A tryptophan flanked by a tyrosine and a valine marks the binding site on this target, an SRPBCC family protein from Diaphorobacter. Beside this hydrophobic patch run an exposed strand edge and a helix rich in polar side chains. The binder is a 66-residue minibinder. All structures and binding effects described here are computed predictions, and none has been measured.

Target sequence: MSFSPPSSIQATMLIRKPAADVFEAFVDPAITTRFWFDRSSGRLAPQGTATWYWDHYGVSADVKVVVFEPSRRLVIEWPTRTEWDFKARDNDGTLVTITASGFTGSPDEQVRQALDNTEGFNLVLAACKAWLEFGVQLHVVADKAPDARPATGP

Starting binder: SEPEIEYTLRPVEDENGNPEYELEIVVDGNRVRVRQDPDTSSEEVEAILRKALKFMGLGVDFRLSR

Predicted starting complex, target first:
């Protein structure tokens, strides 16, 4: 019996806000930086690019917007494909599904990527929910690895 | 099959003029960058990237120490 790594993973969360608000939270870095990355070169736009910075880690990545359908769907490549689906729910807000795909390398490495992204995108969705519904910053990105960068001085 | 991955290490300076290096990883034309002190080992850079990758979509096998 051989082990086959998943080709994609999903993270799903009901966020009790209108779809337009939840979509905007992932597009406007004034909002996104409250629950995910620390800094951005700019707002996501159709067919646009941006650079996202995780300053806690000293890491940045370029992202390309390939689908931009307000309140319904967002897709980026960086270079793997990450897709948001926003489904409005009567009186209950928005069911958000993030699908990540495009894992590469050995089967073991692809499983590790799938597990990492499952963990990370569920944390991002929970943090997004906390911020939008309650105005609370969970700091999940930094607090998952509080010692991610070696100290360079006192 | 596998994506094309290019690694570039270049000298840079931090905001105080101290030497640093920037590792740039290009995967099918998309860039990820890591700033590091000259004394940071490749194992340490790899460990930092592995912790950050759960929040990113890079999706490649990092083996900087090999």

The binder's third strand pairs with the target's strand edge, while binder Phe55 and Met56 meet the tryptophan, target Trp54. Each round makes one or two replacements in the template, the best binder so far.

Round 1 combines R33Q, in the third strand, with A52V, in the helix. Arg33 pairs its backbone with target Ser60 and forms a salt bridge to Asp62, while Ala52 rests against target Tyr57. The variant is a far poorer predicted binder. No reliable pose emerges, and either the lost charge or the added bulk could be responsible.

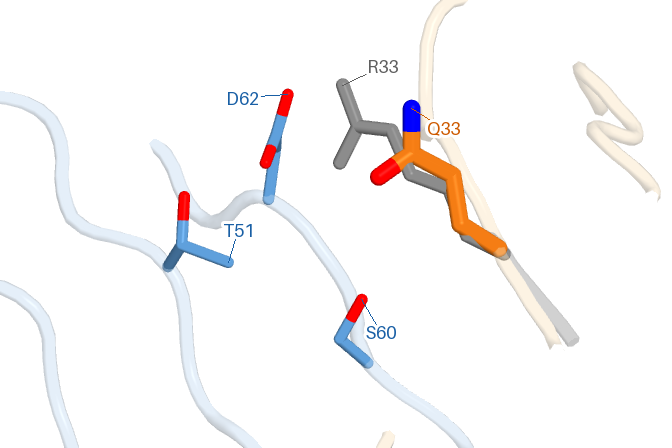
R33Q on the template's pose near target Ser60 and Asp62, with the old side chain gray, the new one orange and target residues blue. Throughout, dashed lines are the polar contacts of just the one model drawn; only those that persist from model to model count as bonds in the text.

Round 2 makes R35M in the same strand, where the arginine's backbone hydrogen-bonds to target Gly58. Predicted binding is far poorer, with no dependable placement. Methionine could make the same backbone bond, so arginine's charge or polarity probably matters.

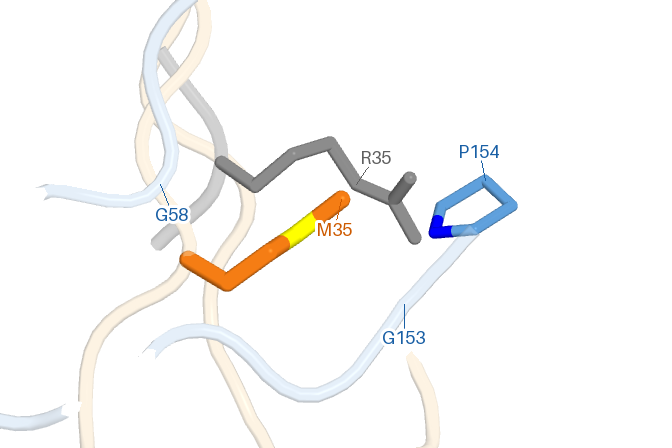
R35M beside target Gly58, Gly153 and Pro154.

Round 3 tries V60N in the loop after the helix, where the valine's backbone bonds to target Gln113. This is a much poorer predicted binder, and its pose is uncertain. A branched hydrophobic side chain may help shape the loop in a way asparagine cannot.

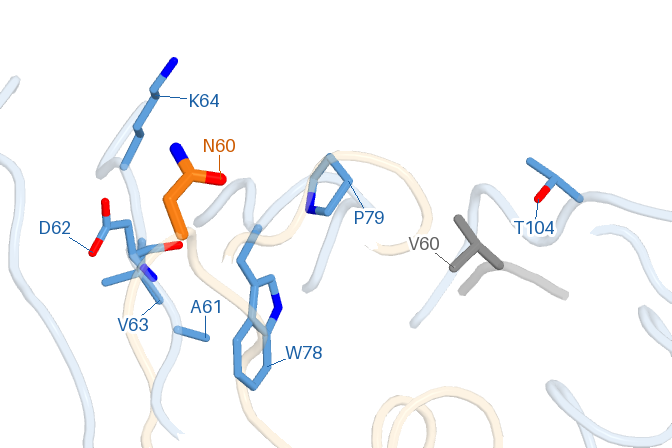
V60N on the template's pose, with target Trp78, Pro79 and Thr104.

Round 4 introduces Q36F at a third-strand position with no persistent target contact. The result is a far better predicted binder and becomes the template. Phe36 makes no steady contact either, but binder Arg50 gains a salt bridge to target Glu109 and binder Ala52 reaches target Val59, while contacts with target Gly120 and Gln113 are lost. The effect seems indirect, perhaps through firmer packing within the binder.

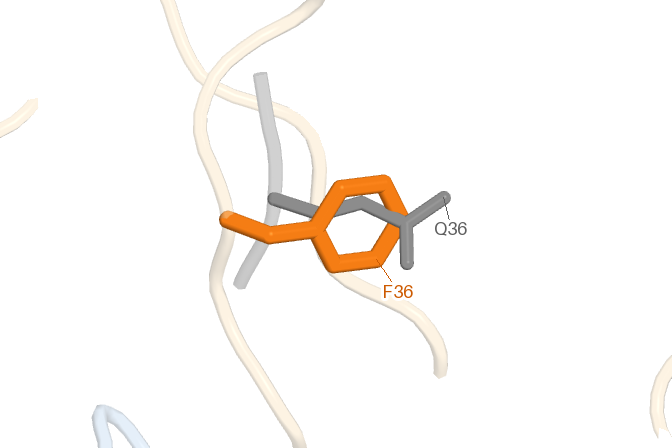
Q36F, with no target residue near enough to draw.

Round 5 makes V60R, where the valine now only grazes target Thr104, Glu109 and Gln113. A far poorer predicted binder results. Arg60 hydrogen-bonds to Thr104, but binder Leu53 and Lys54 lose their backbone bonds to target Asn117, which bonds to binder Gly57 instead. Losing valine again appears to disturb the loop.

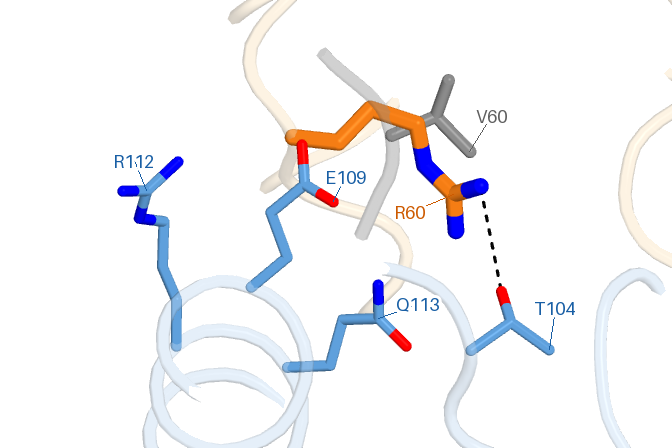
V60R near target Thr104, Glu109 and Gln113, with the old binder laid onto the new pose.

Round 6 pairs V34F with V60N. Val34, in the third strand, lies against target Val59, and Val60 only skims the target. The pair gives a much poorer predicted binder. Phe34 touches target Gly58 and Val59, Asn60 makes only glancing contacts, and binder Arg50 loses its salt bridge. V60N was already harmful alone, so the phenylalanine cannot be judged.

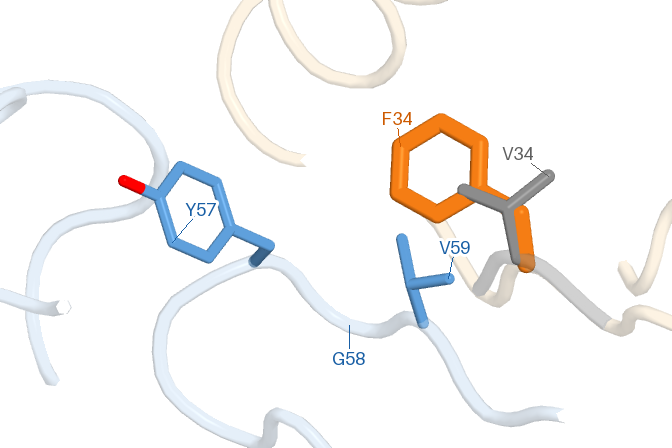
V34F beside target Tyr57, Gly58 and Val59.

Round 7 places G59H in the loop, where glycine's backbone hydrogen-bonds to target Thr104. Predicted binding falls sharply. His59 contacts target Thr80, Phe103, Gln113 and Asn117, but the Thr104 bonds disappear and binder Phe55 leaves target Trp54. Making room for a side chain probably displaces the loop.

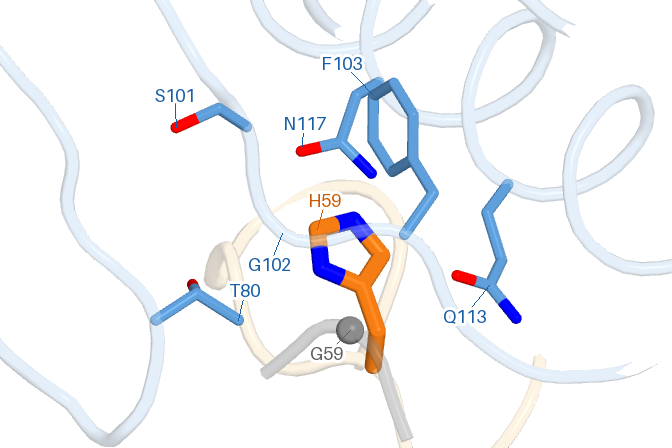
G59H among target Thr80, Phe103, Gln113 and Asn117.

Round 8 brings N30H and V34I to the third strand. Asn30 touches target Trp78 and Pro79, and Val34 touches target Val59. This is a better predicted binder, and both replacements join the template. The new residues keep the same partners. Slightly larger side chains may fit them more closely, though neither can be credited separately.

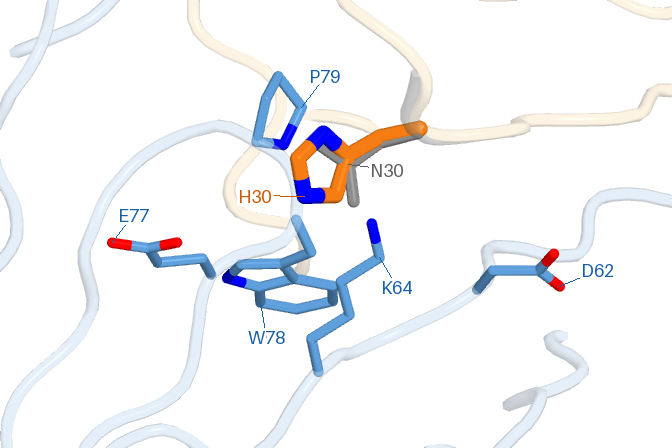
N30H near target Glu77, Trp78 and Pro79.

Round 9 combines R35Y with R50K. The backbone of Arg35 bonds to target Gly58 and Arg149, while Arg50, in the helix, sits near the like-charged target Arg112. The variant is a far poorer predicted binder, without a trustworthy pose. The earlier R35M result casts suspicion on losing Arg35, although R50K may contribute.

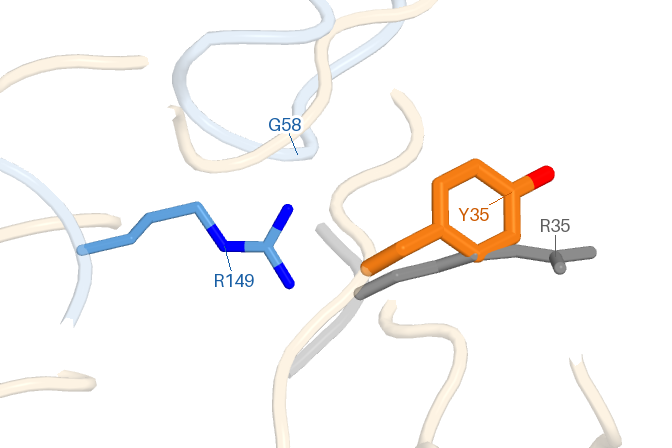
R35Y on the template's pose, near target Gly58 and Arg149.

Round 10 makes S65D near the binder's C terminus, where serine has no lasting target contact. Predicted binding is about the same, and the template stands. Aspartate also finds no partner, which probably explains why its charge matters little.

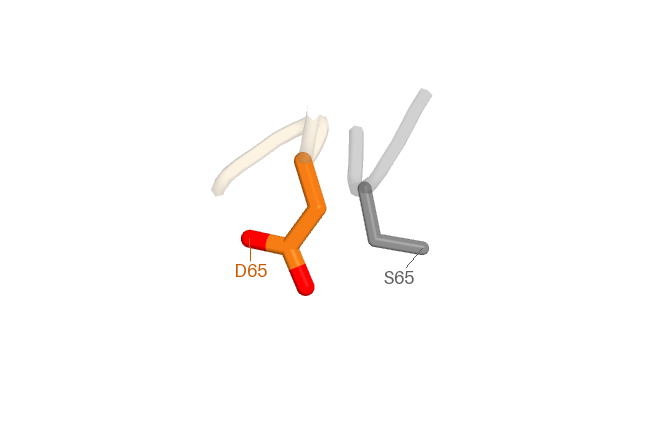
S65D, with no target residue close enough to show.

Round 11 tries M56Y just past the helix. Met56 nestles among target Trp54, Val59 and Trp78, its backbone bonded to Asn117. The replacement yields a much poorer predicted binder. No convincing pose is found, and a plausible reason is that a rigid, polar-tipped ring cannot fit where flexible methionine does.

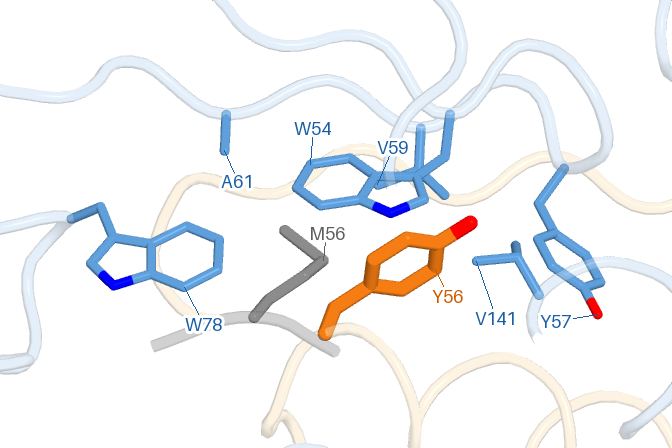
M56Y among target Trp54, Val59 and Trp78.

Round 12 joins R50H to L58H. Arg50 lies near target Arg112, and Leu58, in the loop, brushes target Trp78, Pro79 and Thr80. The variant is an equivalent predicted binder and is not kept. His50 rests on Arg112, while His58 touches target Gln113 and bonds through its backbone to Thr80. Any relief of charge repulsion may be offset by binder Phe55 losing target Val124.

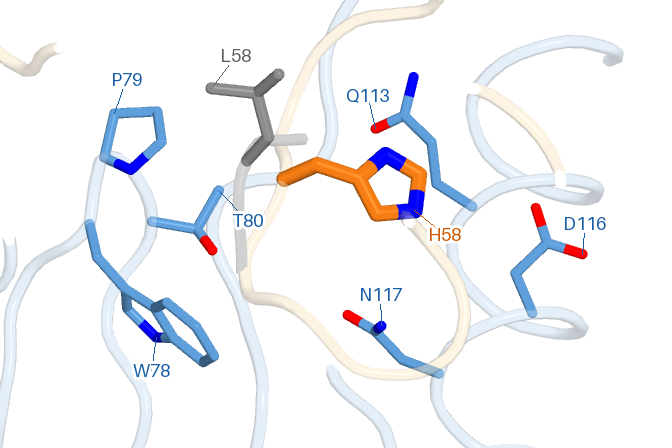
L58H near target Trp78, Pro79, Thr80 and Gln113.

Round 13 makes H30I, at the strand position touching target Trp78 and Pro79. Predicted binding is far poorer, and the complex cannot be placed with confidence. Asparagine and histidine are both accepted here, suggesting a preference for a polar, flat side chain over a branched hydrocarbon.

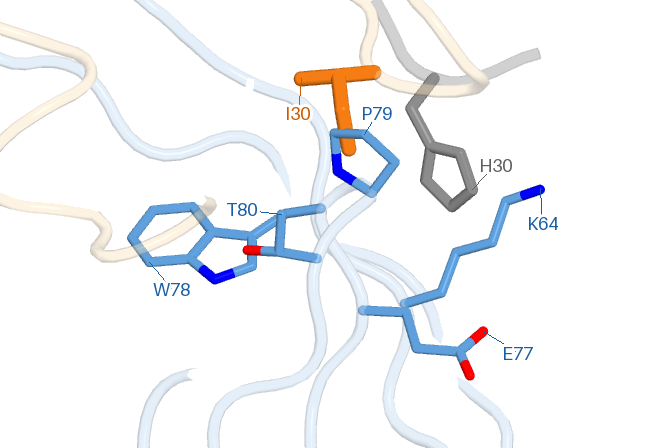
H30I on the template's pose, beside target Glu77, Trp78 and Pro79.

Round 14 introduces A52L where the helix meets target Tyr57. This is a poorer predicted binder. Leu52 reaches target Trp54, Tyr57 and Val59, but binder Phe55, Lys51 and Leu49 respectively lose those same partners. The larger side chain seems to gain its contacts at its neighbours' expense.

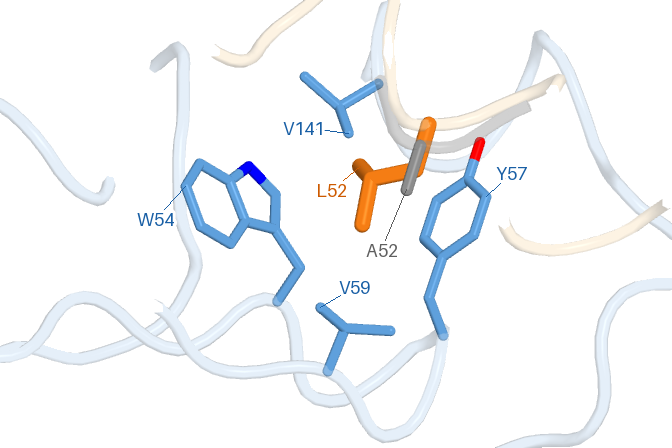
A52L among target Trp54, Tyr57 and Val59.

Round 15 tests V32M in the third strand, where valine lightly touches target Val59, Ser60 and Ala61. Predicted binding hardly changes, so valine stays. Methionine settles against Val59 and Ala61, but the closer contact brings no evident benefit.

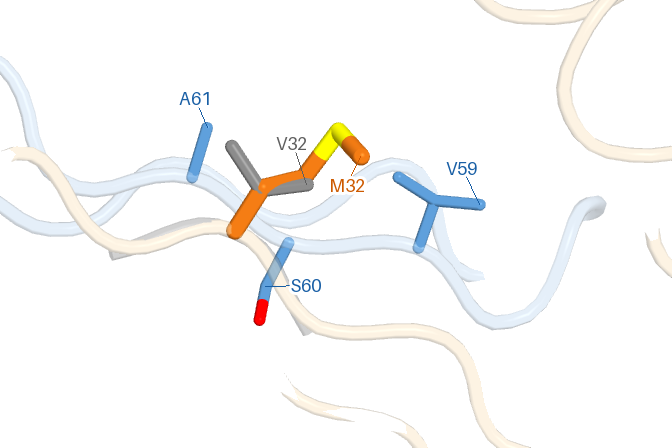
V32M beside target Val59, Ser60 and Ala61.

Round 16 combines R31Q with L58W. Arg31, in the third strand, pairs its backbone with target Asp62, and Leu58 skims target Trp78, Pro79 and Thr80. The outcome is a comparable predicted binder, and neither replacement is retained. Gln31 preserves the pairing and Trp58 leans on Pro79, suggesting that both positions allow some variety.

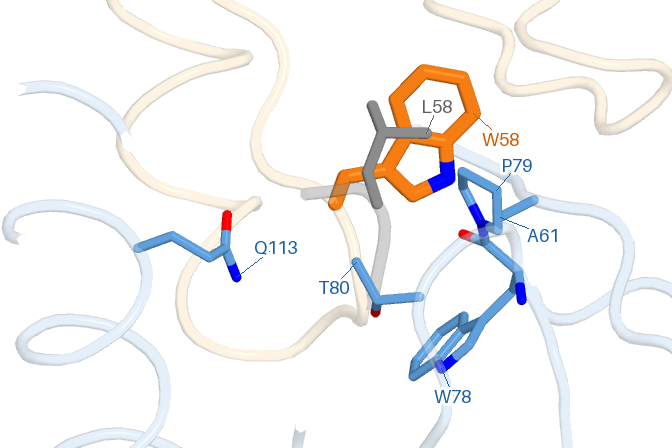
L58W near target Trp78, Pro79 and Thr80.

Round 17 makes K51H in the helix, where lysine lies against target Tyr57 and Ala145. The variant is neither a better nor a poorer predicted binder, and the template is unchanged. Histidine keeps both contacts and adds target Ala148, so lysine's charge appears dispensable.

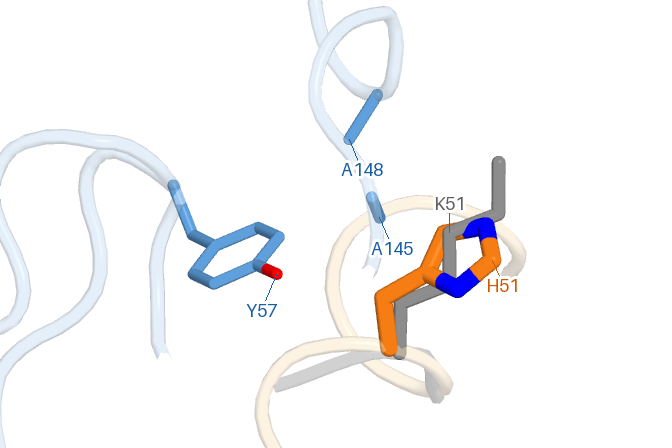
K51H beside target Tyr57, Ala145 and Ala148.

Round 18 places L53R late in the helix, where leucine's backbone bonds to target Asn117. A better predicted binder results and becomes the template. Arg53 keeps that bond, lies along target Gln113 and forms a salt bridge with Asp116. Binder Arg31 and Arg63 also gain salt bridges, to target Asp62 and Glu109, while binder Phe55 trades target Trp54 for Val140. A long, positive side chain probably suits this acidic stretch of target helix.

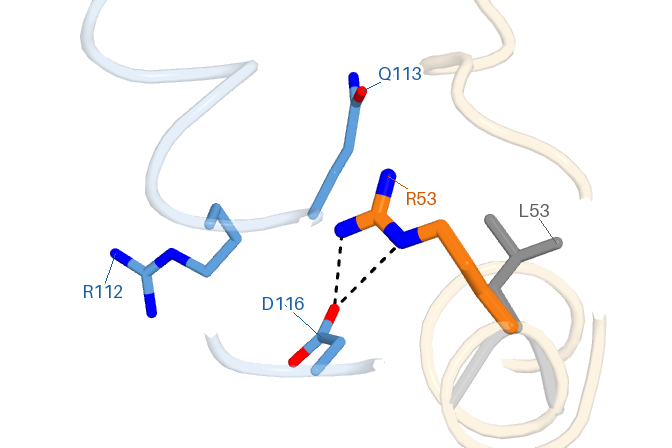
L53R near target Arg112, Gln113 and Asp116.

Round 19 tries L58P, where the loop leucine still only brushes target Trp78, Pro79 and Thr80. The variant is a poorer predicted binder. Pro58 contacts target Thr80, Ala100, Phe103 and Asn117, but binder Gly57 loses its hydrogen bonds to Thr80. Since histidine and tryptophan were tolerated in paired replacements, proline's constraint on the backbone is the likely cause.

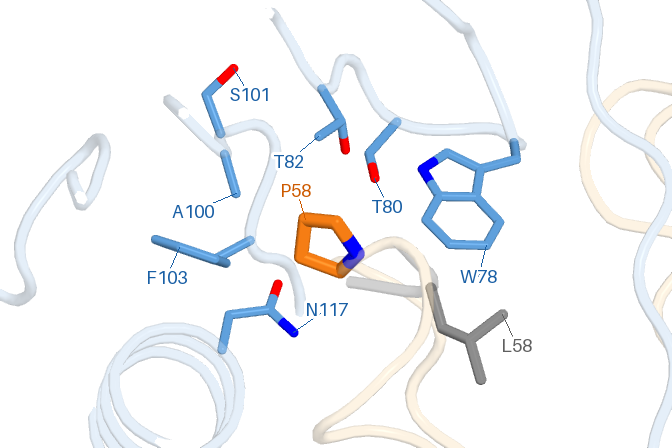
L58P among target Thr80, Ala100, Phe103 and Asn117.

The best design overall is the template from round 18. It carries N30H, V34I, Q36F and L53R and is a far better predicted binder than the start, with a confidently modelled interface.

Final binder: SEPEIEYTLRPVEDENGNPEYELEIVVDGHRVRIRFDPDTSSEEVEAILRKARKFMGLGVDFRLSR

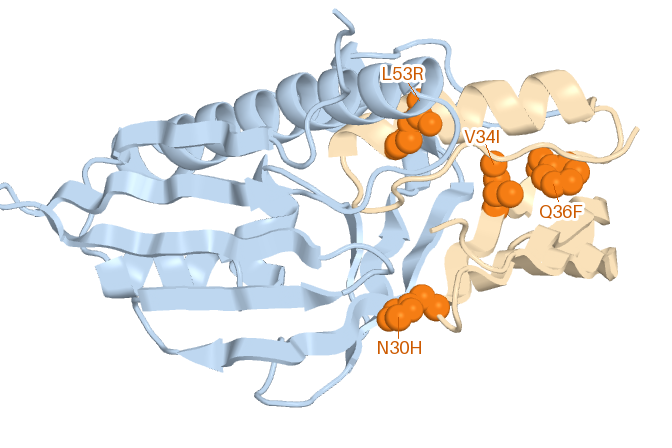
The final complex, with the target pale blue, the binder pale orange and the side chains of N30H, V34I, Q36F and L53R as orange spheres.

Against this target, the predictions favor a binder strand whose positions 31, 33 and 35 pair with the backbone of target Asp62, Ser60 and Gly58. Along that strand they prefer a polar residue such as histidine at 30, a branched aliphatic residue at 34, arginine at 35 and phenylalanine at 36, even though the last has no steady target contact. Binder Phe55 and Met56 supply the central hydrophobic contacts, with a small alanine at 52 leaving them room. Positive side chains at binder positions 53 and 54 complement target Asp116 and Glu119.

The predictions also favor a loop that keeps Gly57, Gly59 and Val60, with the glycines bonded to target Thr80 and Thr104. The replacements to avoid are isoleucine at 30, methionine at 35, leucine at 52, tyrosine at 56, proline at 58, histidine at 59 and polar residues at 60. Several of these make new contacts of their own, so a replacement is best judged together with what its neighbours lose.